# Antibody mutations against a helix-turn-helix regulator

The target is a helix-turn-helix transcriptional regulator from Actinomycetes.

Target (residues written without a prefix): MKATRVTNTIRAQRFAHGEMTQAELARRIGVSRQTVIAIEQGRYSPSLEMAFQIAQVFGVPLDSVFQYAAARTGGSDSDDTSNGNGNGTGTGTEGEVT

Starting antibody Fv (heavy chain H: and light chain L:, each numbered sequentially): VH: QVQLQESGPGLVKPSETLSLTCTVSGFSASDYDVHWVRQAPGKGLEWLGVIDTRLETEYNTPFTSRLTISVDTSKNQFSLKLSSVTAADTAVYYCARDDIDDIPHWGQGTLVTVSS VL: EIVLTQSPDFQSVTPKEKVTITCRASQSVDIILHWYQQKPDQSPKLLIKHDGELASGIPSRFSGSGSGTDFTLTINSLEAEDAATYYCQQIFSNPDTFGQGTKLEIK

Predicted structure:
Amino acid sequence: MKATRVTNTIRAQRFAHGEMTQAELARRIGVSRQTVIAIEQGRYSPSLEMAFQIAQVFGVPLDSVFQYAAARTGGSDSDDTSNGNGNGTGTGTEGEVT
Amino acid sequence: QVQLQESGPGLVKPSETLSLTCTVSGFSASDYDVHWVRQAPGKGLEWLGVIDTRLETEYNTPFTSRLTISVDTSKNQFSLKLSSVTAADTAVYYCARDDIDDIPHWGQGTLVTVSS
Amino acid sequence: EIVLTQSPDFQSVTPKEKVTITCRASQSVDIILHWYQQKPDQSPKLLIKHDGELASGIPSRFSGSGSGTDFTLTINSLEAEDAATYYCQQIFSNPDTFGQGTKLEIK
């Protein structure tokens, strides 16, 4: 399986919500416990619908549960729309190197 | 090394209860989910149910009224009981440990024949 | 319940040839689908873990692909020892379900 660049905070969210078990989360979203474990460990990226269902269980926005580790390349060369961003991104941030 | 071994009577009379034991070694029965699967002679595989590490069970729908899966962690043993059996319950019964990061481990299976 | 339908039910194949077995799910199982090999009087042996990952000790002539509802097991150069029955299994949601099986025999 190709590892996903989507990260998640499901473990932290479960503990913040009554120390919910992986089995209980699985039951609430209608999947096997093995499916929840695979998502939580980052071995499998859920469908968009599943991701929203998980966030809804915790009552939080999607981006509180799932994050994408975006590439920080603002200056690569086939990105002329963002190659123009090389100078515009330099002030006040470390974004071009991270 | 991880091993699972099913045991029980080879012959059960109709209407009685089929009882099987799965004795495990190389891991603690409290640490892994264990599934039961059966296979009628010449037929495909049929999932029966699971007991998880919190001792919660889930059964395949046709079996919810007849099936009980349990564990005795002090003996490292899982049990399956299937009540009110008929000839349709004749099968090889397997227990299998599920592993999140690794290959599922299957027992050798034990044949149970339901016959008068 | 998610029904898995395999194709074909049976195939007689020549050694060294490529074999393809398909598994179609009645609804999406994303990538959470396993493939097993079973020889007579043996327990099933895992070949392919979800997302096409080979199980430990499985020869590289076996491969799995697919996602959603359509999955494929491929044996790229069939060997005599590959004569067996093959099953797909979904563990995406309970109850776990298996395909009906595909029996391969060697010509």

All structures and binding outcomes here are computed predictions, not measurements.

## Step 1: L:F92V

Problem: What does a smaller side chain do in CDR-L3?

Solution: Predicted binding is reduced. L:Phe92 rests against target Val31 and Thr35, and its backbone hydrogen-bonds to Ser32 and Thr35. Valine probably covers less of this surface, though the variant cannot be placed reliably.

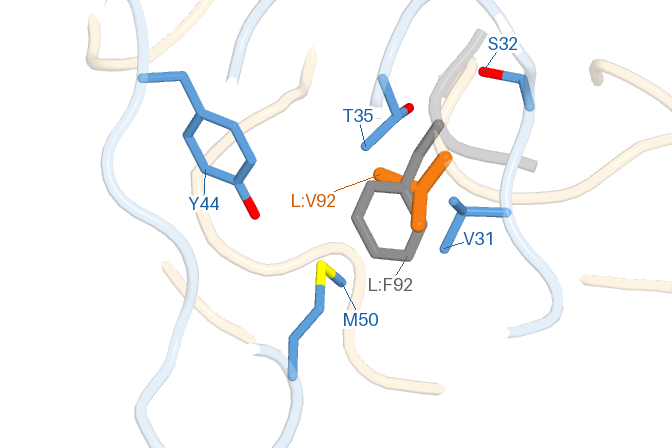
L:F92V (old side chain gray, new orange) beside target Val31, Ser32 and Thr35 (blue). Dashes in these pictures mark polar contacts in a single prediction; the text follows the consensus of the predictions, so the two can differ.

## Step 2: L:D30L/L:D51I/L:I91W

Problem: How do these three hydrophobic replacements fare?

Solution: A weaker binder is expected. Originally, L:Asp30 hydrogen-bonds to Tyr44, L:Asp51 bonds to the backbone of Met1 and Lys2, and L:Ile91 touches Gln34. Leucine and isoleucine cannot form those side-chain bonds, but the new arrangement is uncertain and no mutation is isolated.

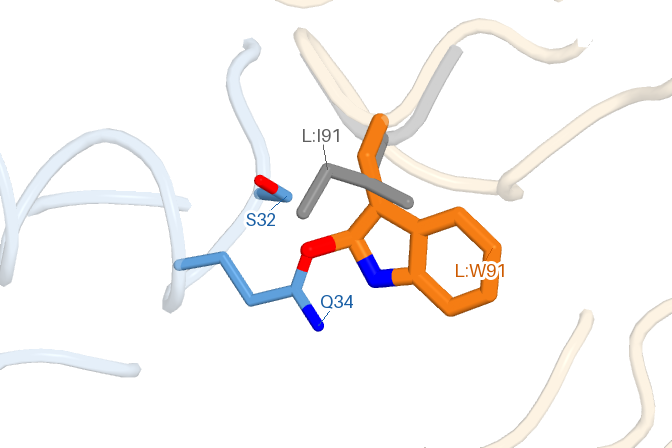
L:I91W with target Ser32 and Gln34.

## Step 3: H:I100G/H:D101G/L:N94D

Problem: What follows from two CDR-H3 glycines and a CDR-L3 aspartate?

Solution: Predicted binding is about unchanged, and the start remains the running best. Beforehand, H:Ile100 contacts Ile37, H:Asp101 forms a salt bridge with Arg43, and L:Asn94 grazes Ser32. Without a dependable model of the variant, contacts cannot explain the result.

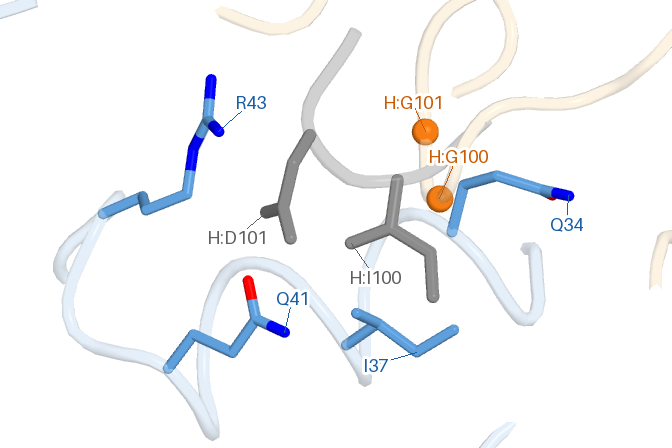
H:I100G/H:D101G overlaid on the earlier pose, near target Ile37 and Arg43.

## Step 4: L:I32L

Problem: Does side-chain branching matter here in CDR-L1?

Solution: Predicted binding is greatly improved, making this the running best. Isoleucine contacts Tyr44, while leucine reaches both Tyr44 and helical Thr35. Branching farther from the backbone apparently fits this surface better.

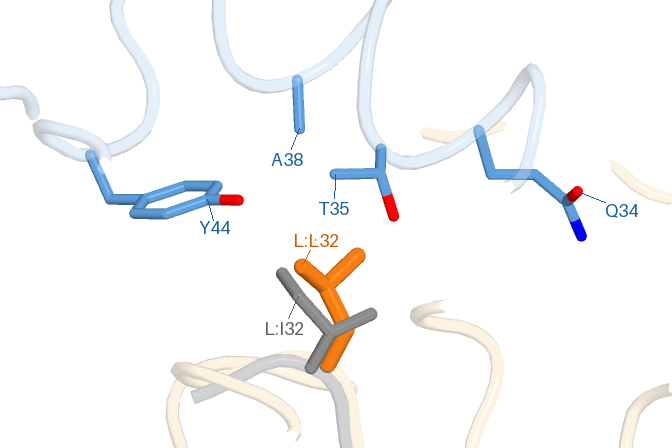
L:I32L with target Thr35 and Tyr44.

## Step 5: H:D52F/H:D98H/L:N94L

Problem: What happens when three small polar residues become bulkier?

Solution: This is expected to be a far weaker binder. In the running best, H:Asp52 lies against Arg33, H:Asp98 hydrogen-bonds to Gln34, and L:Asn94 meets Ser32. Crowding or lost polar partners could be responsible, but the variant's placement is unresolved.

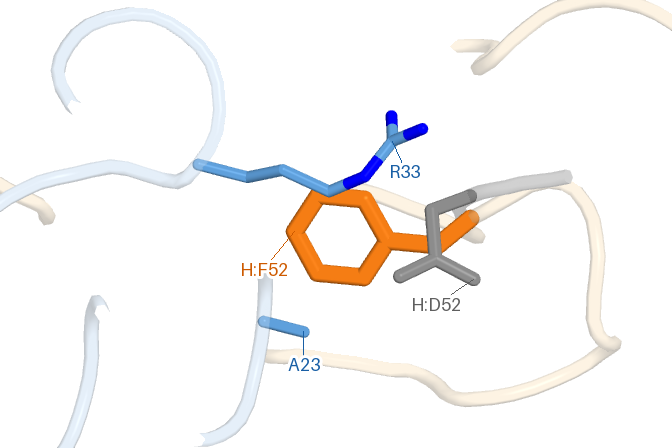
H:D52F overlaid on the earlier pose, near target Ala23 and Arg33.

## Step 6: L:G52D

Problem: What does another negative charge in CDR-L2 do?

Solution: Predicted binding is essentially unchanged, so the mutation is not kept. Glycine has no stable partner, whereas aspartate forms a salt bridge with Lys2, and L:His50 gains contact with Arg43. The cost of shedding water may offset the attraction.

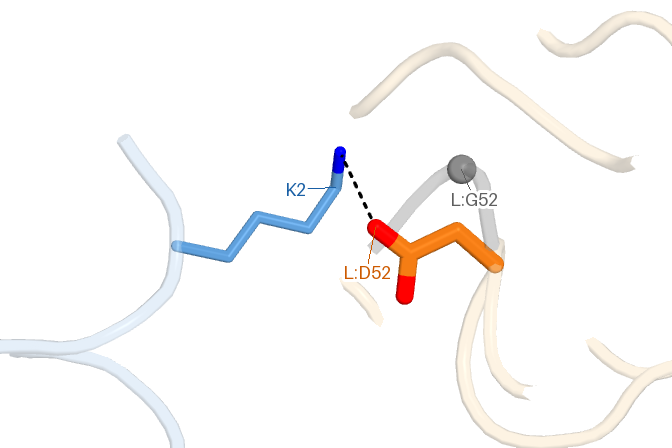
L:G52D with target Lys2.

## Step 7: L:N94G

Problem: How does removing this CDR-L3 side chain fare?

Solution: Predicted binding is sharply reduced. L:Asn94 sits against Ser32. Glycine may give up that contact and loosen the loop, although no trustworthy bound structure emerges.

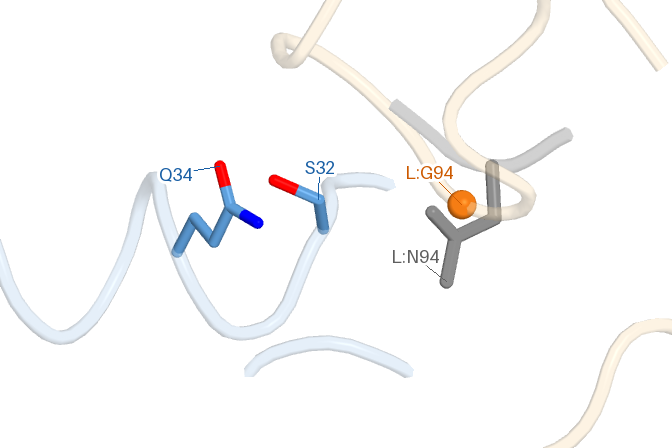
L:N94G with target Ser32 and Gln34.

## Step 8: H:R54E

Problem: What does reversing a CDR-H2 charge do?

Solution: The variant is expected to be a stronger binder and becomes the running best. Both residues touch Thr21, so contacts do not explain the gain. Glutamate may better suit the positive charge of Arg33, which this loop also meets.

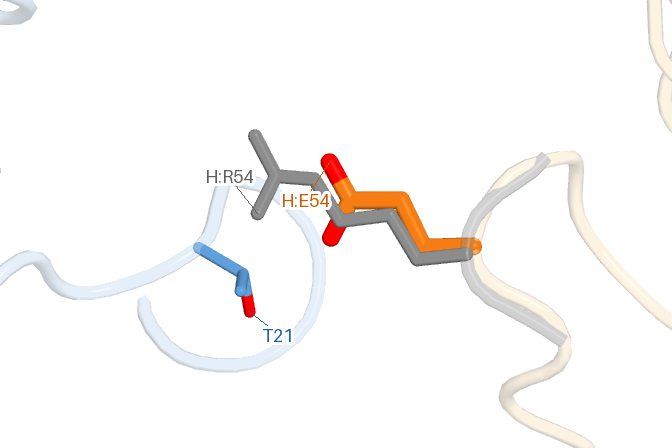
H:R54E with target Thr21.

## Step 9: L:L32Y

Problem: How does an aromatic ring compare with leucine in CDR-L1?

Solution: A much weaker binder is expected. Tyrosine keeps the Thr35 contact but loses Tyr44, and neighboring L:Ile31 parts from Met1. The ring seems too large for the space leucine occupies.

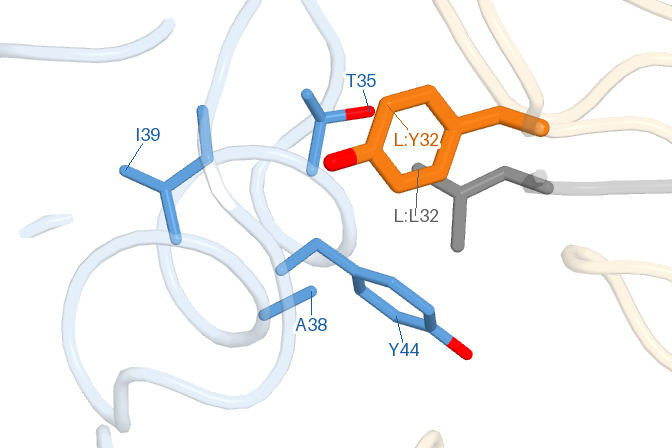
L:L32Y with target Thr35, Ala38 and Tyr44.

## Step 10: L:G52D

Problem: How does this aspartate fare with H:Glu54 present?

Solution: Predicted binding again stays level, and glycine remains. Aspartate now hydrogen-bonds to the Met1 backbone, while Arg43 gains contact with L:His50 and a salt bridge with L:Glu53. L:Ile31 loses Met1, perhaps cancelling these gains.

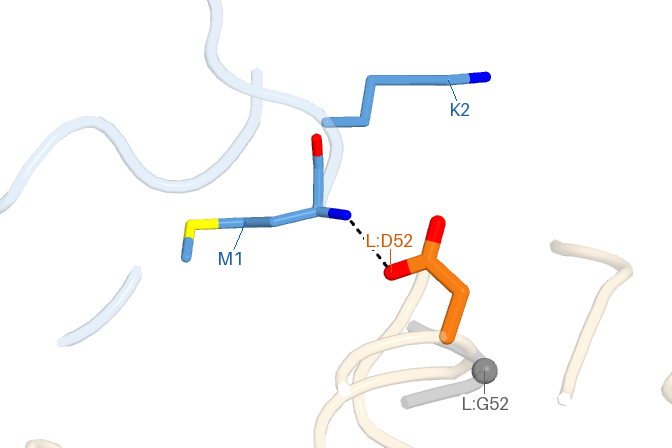
L:G52D with target Met1 and Lys2.

## Step 11: H:D101G

Problem: What does this CDR-H3 glycine do alone?

Solution: Predicted binding is reduced. The aspartate's salt bridge with Arg43 disappears, glycine only brushes Gln34, and L:Ile31 loses Met1. Arg43 gains hydrogen bonds with L:His50 and the H:Ile100 backbone, and H:Glu58 pairs with Arg27, but these apparently do not compensate.

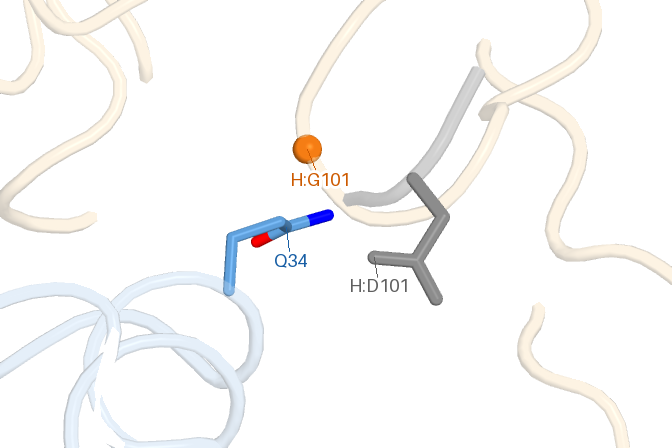
H:D101G near target Gln34, with the old binder overlaid on the new pose.

## Step 12: H:E54D/H:D101G/L:D51A

Problem: What if two more shortened side chains accompany that glycine?

Solution: The combination is expected to be a weaker binder than the running best. H:Asp54 scarcely reaches Thr21, H:Gly101 lacks the Arg43 bridge, and L:Ala51 gives up Met1, which L:His50 now touches. H:Ile100 also loses Ile37. Step 11 suggests that H:D101G contributes.

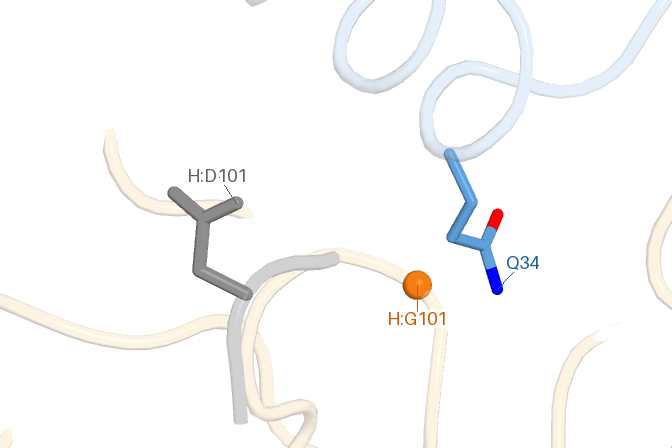
H:D101G beside target Gln34, with the old binder superimposed on the new pose.

## Step 13: H:D101W

Problem: How does tryptophan fare at this CDR-H3 position?

Solution: Predicted binding is greatly reduced. The ring lies against Ala38, Arg43 and Tyr44, and H:Glu56 gains a hydrogen bond to Thr21, but the Arg43 salt bridge is gone. Charge appears to matter more here than surface coverage.

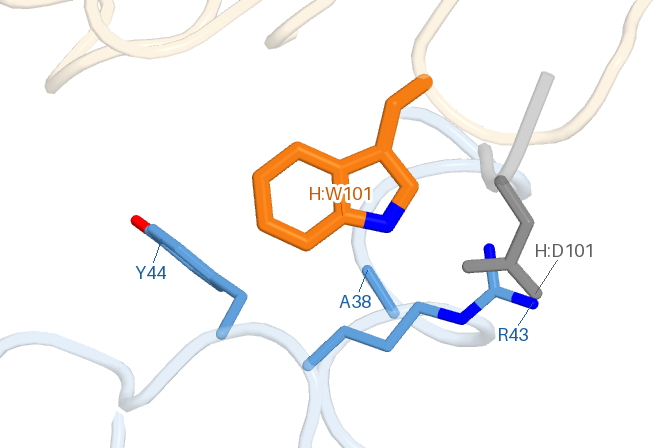
H:D101W near target Ala38, Arg43 and Tyr44, with the old binder overlaid on the new pose.

## Step 14: H:I100G/L:G52D/L:D96L

Problem: What comes of changing CDR-H3, CDR-L2 and CDR-L3 together?

Solution: Predicted binding is improved, and all three mutations enter the running best. H:Ile100 contacts Ile37 and Ala38, whereas glycine only skims Gln34, Ile37, Gly92 and Thr93. Replacing residues without stable partners, L:Asp52 pairs with Lys2 and L:Leu96 grazes Ser32. The antibody shifts, bringing L:His50 and a salt bridge from L:Glu53 to Arg43. This repositioning may help, but no single mutation can be credited.

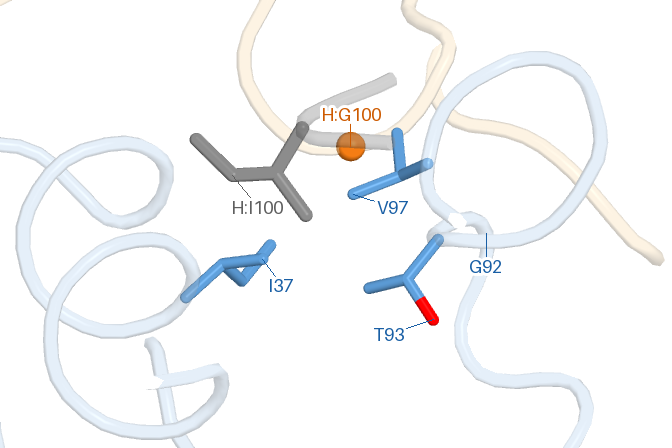
H:I100G near target Ile37, Gly92 and Thr93, with the old binder overlaid on the new pose.

## Step 15: L:N94S

Problem: How does serine compare with asparagine in CDR-L3?

Solution: Predicted binding is about the same, so asparagine stays. Contact with Ser32 becomes marginal. Unlike glycine, a small polar side chain may suffice to preserve the loop's shape.

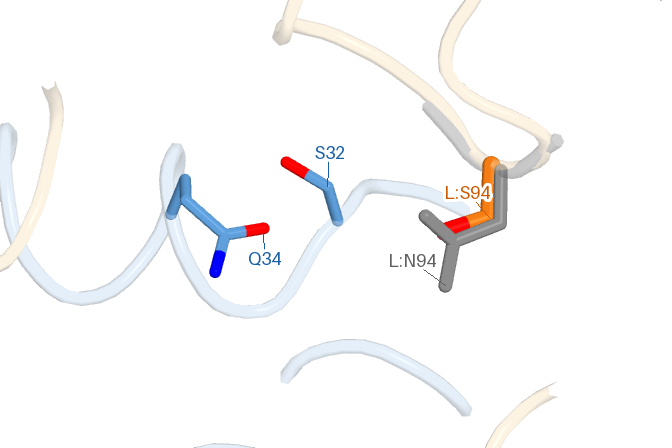
L:N94S with target Ser32 and Gln34.

## Step 16: H:D101E

Problem: What does a longer acid do in CDR-H3?

Solution: Predicted binding is effectively unchanged, and aspartate is retained. Glutamate loses the Ala38 contact but keeps the Arg43 salt bridge, consistent with charge being the main requirement.

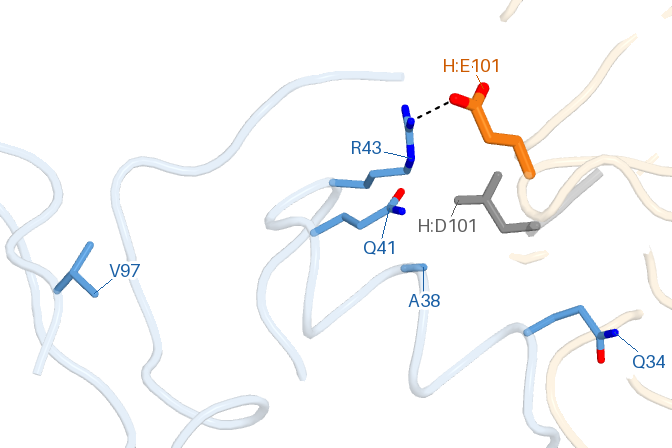
H:D101E with target Ala38 and Arg43.

## Step 17: H:D33E

Problem: What does the same exchange do in CDR-H1?

Solution: A weaker binder is expected. Glutamate keeps the Arg33 salt bridge and adds packing there, but the antibody shifts and L:Asn94 loses Ser32. The extra length probably disturbs the fit elsewhere.

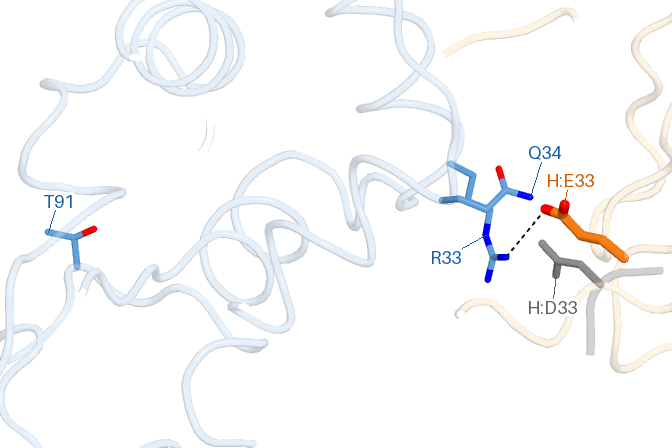
H:D33E with target Arg33 and Gln34.

## What the predictions favor

The overall best is the step 14 design, carrying H:R54E/H:I100G/L:I32L/L:G52D/L:D96L. It is expected to be a far stronger binder than the start, and its interface is modelled with confidence.

Final sequence: VH: QVQLQESGPGLVKPSETLSLTCTVSGFSASDYDVHWVRQAPGKGLEWLGVIDTELETEYNTPFTSRLTISVDTSKNQFSLKLSSVTAADTAVYYCARDDGDDIPHWGQGTLVTVSS VL: EIVLTQSPDFQSVTPKEKVTITCRASQSVDILLHWYQQKPDQSPKLLIKHDDELASGIPSRFSGSGSGTDFTLTINSLEAEDAATYYCQQIFSNPLTFGQGTKLEIK

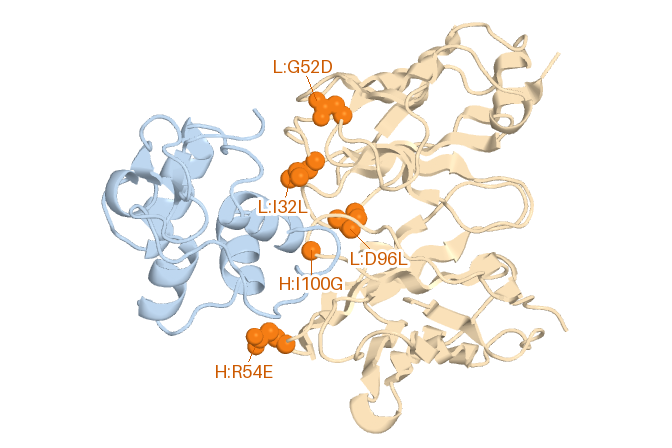
The final complex, with the target pale blue, the binder pale orange and changed side chains as orange spheres.

The predictions favor acids facing the target's arginines: aspartate rather than glutamate at H:33 for Arg33, and either acid at H:101 for Arg43, supported by L:Glu53. Glutamate is preferred to arginine at H:54. L:Asp52 can pair with Lys2, but improves predicted binding only as part of the combination with H:Gly100 and L:Leu96.

Around Val31, Thr35 and Tyr44, they favor well-fitted hydrophobic side chains, namely leucine at L:32 and phenylalanine at L:92. Ser32 and Gln34 appear suited to small polar partners, with asparagine or serine at L:94 and hydrogen bonds from H:His35 and H:Asp98. The predictions argue against tyrosine at L:32, valine at L:92, glycine at L:94, and glycine or tryptophan at H:101.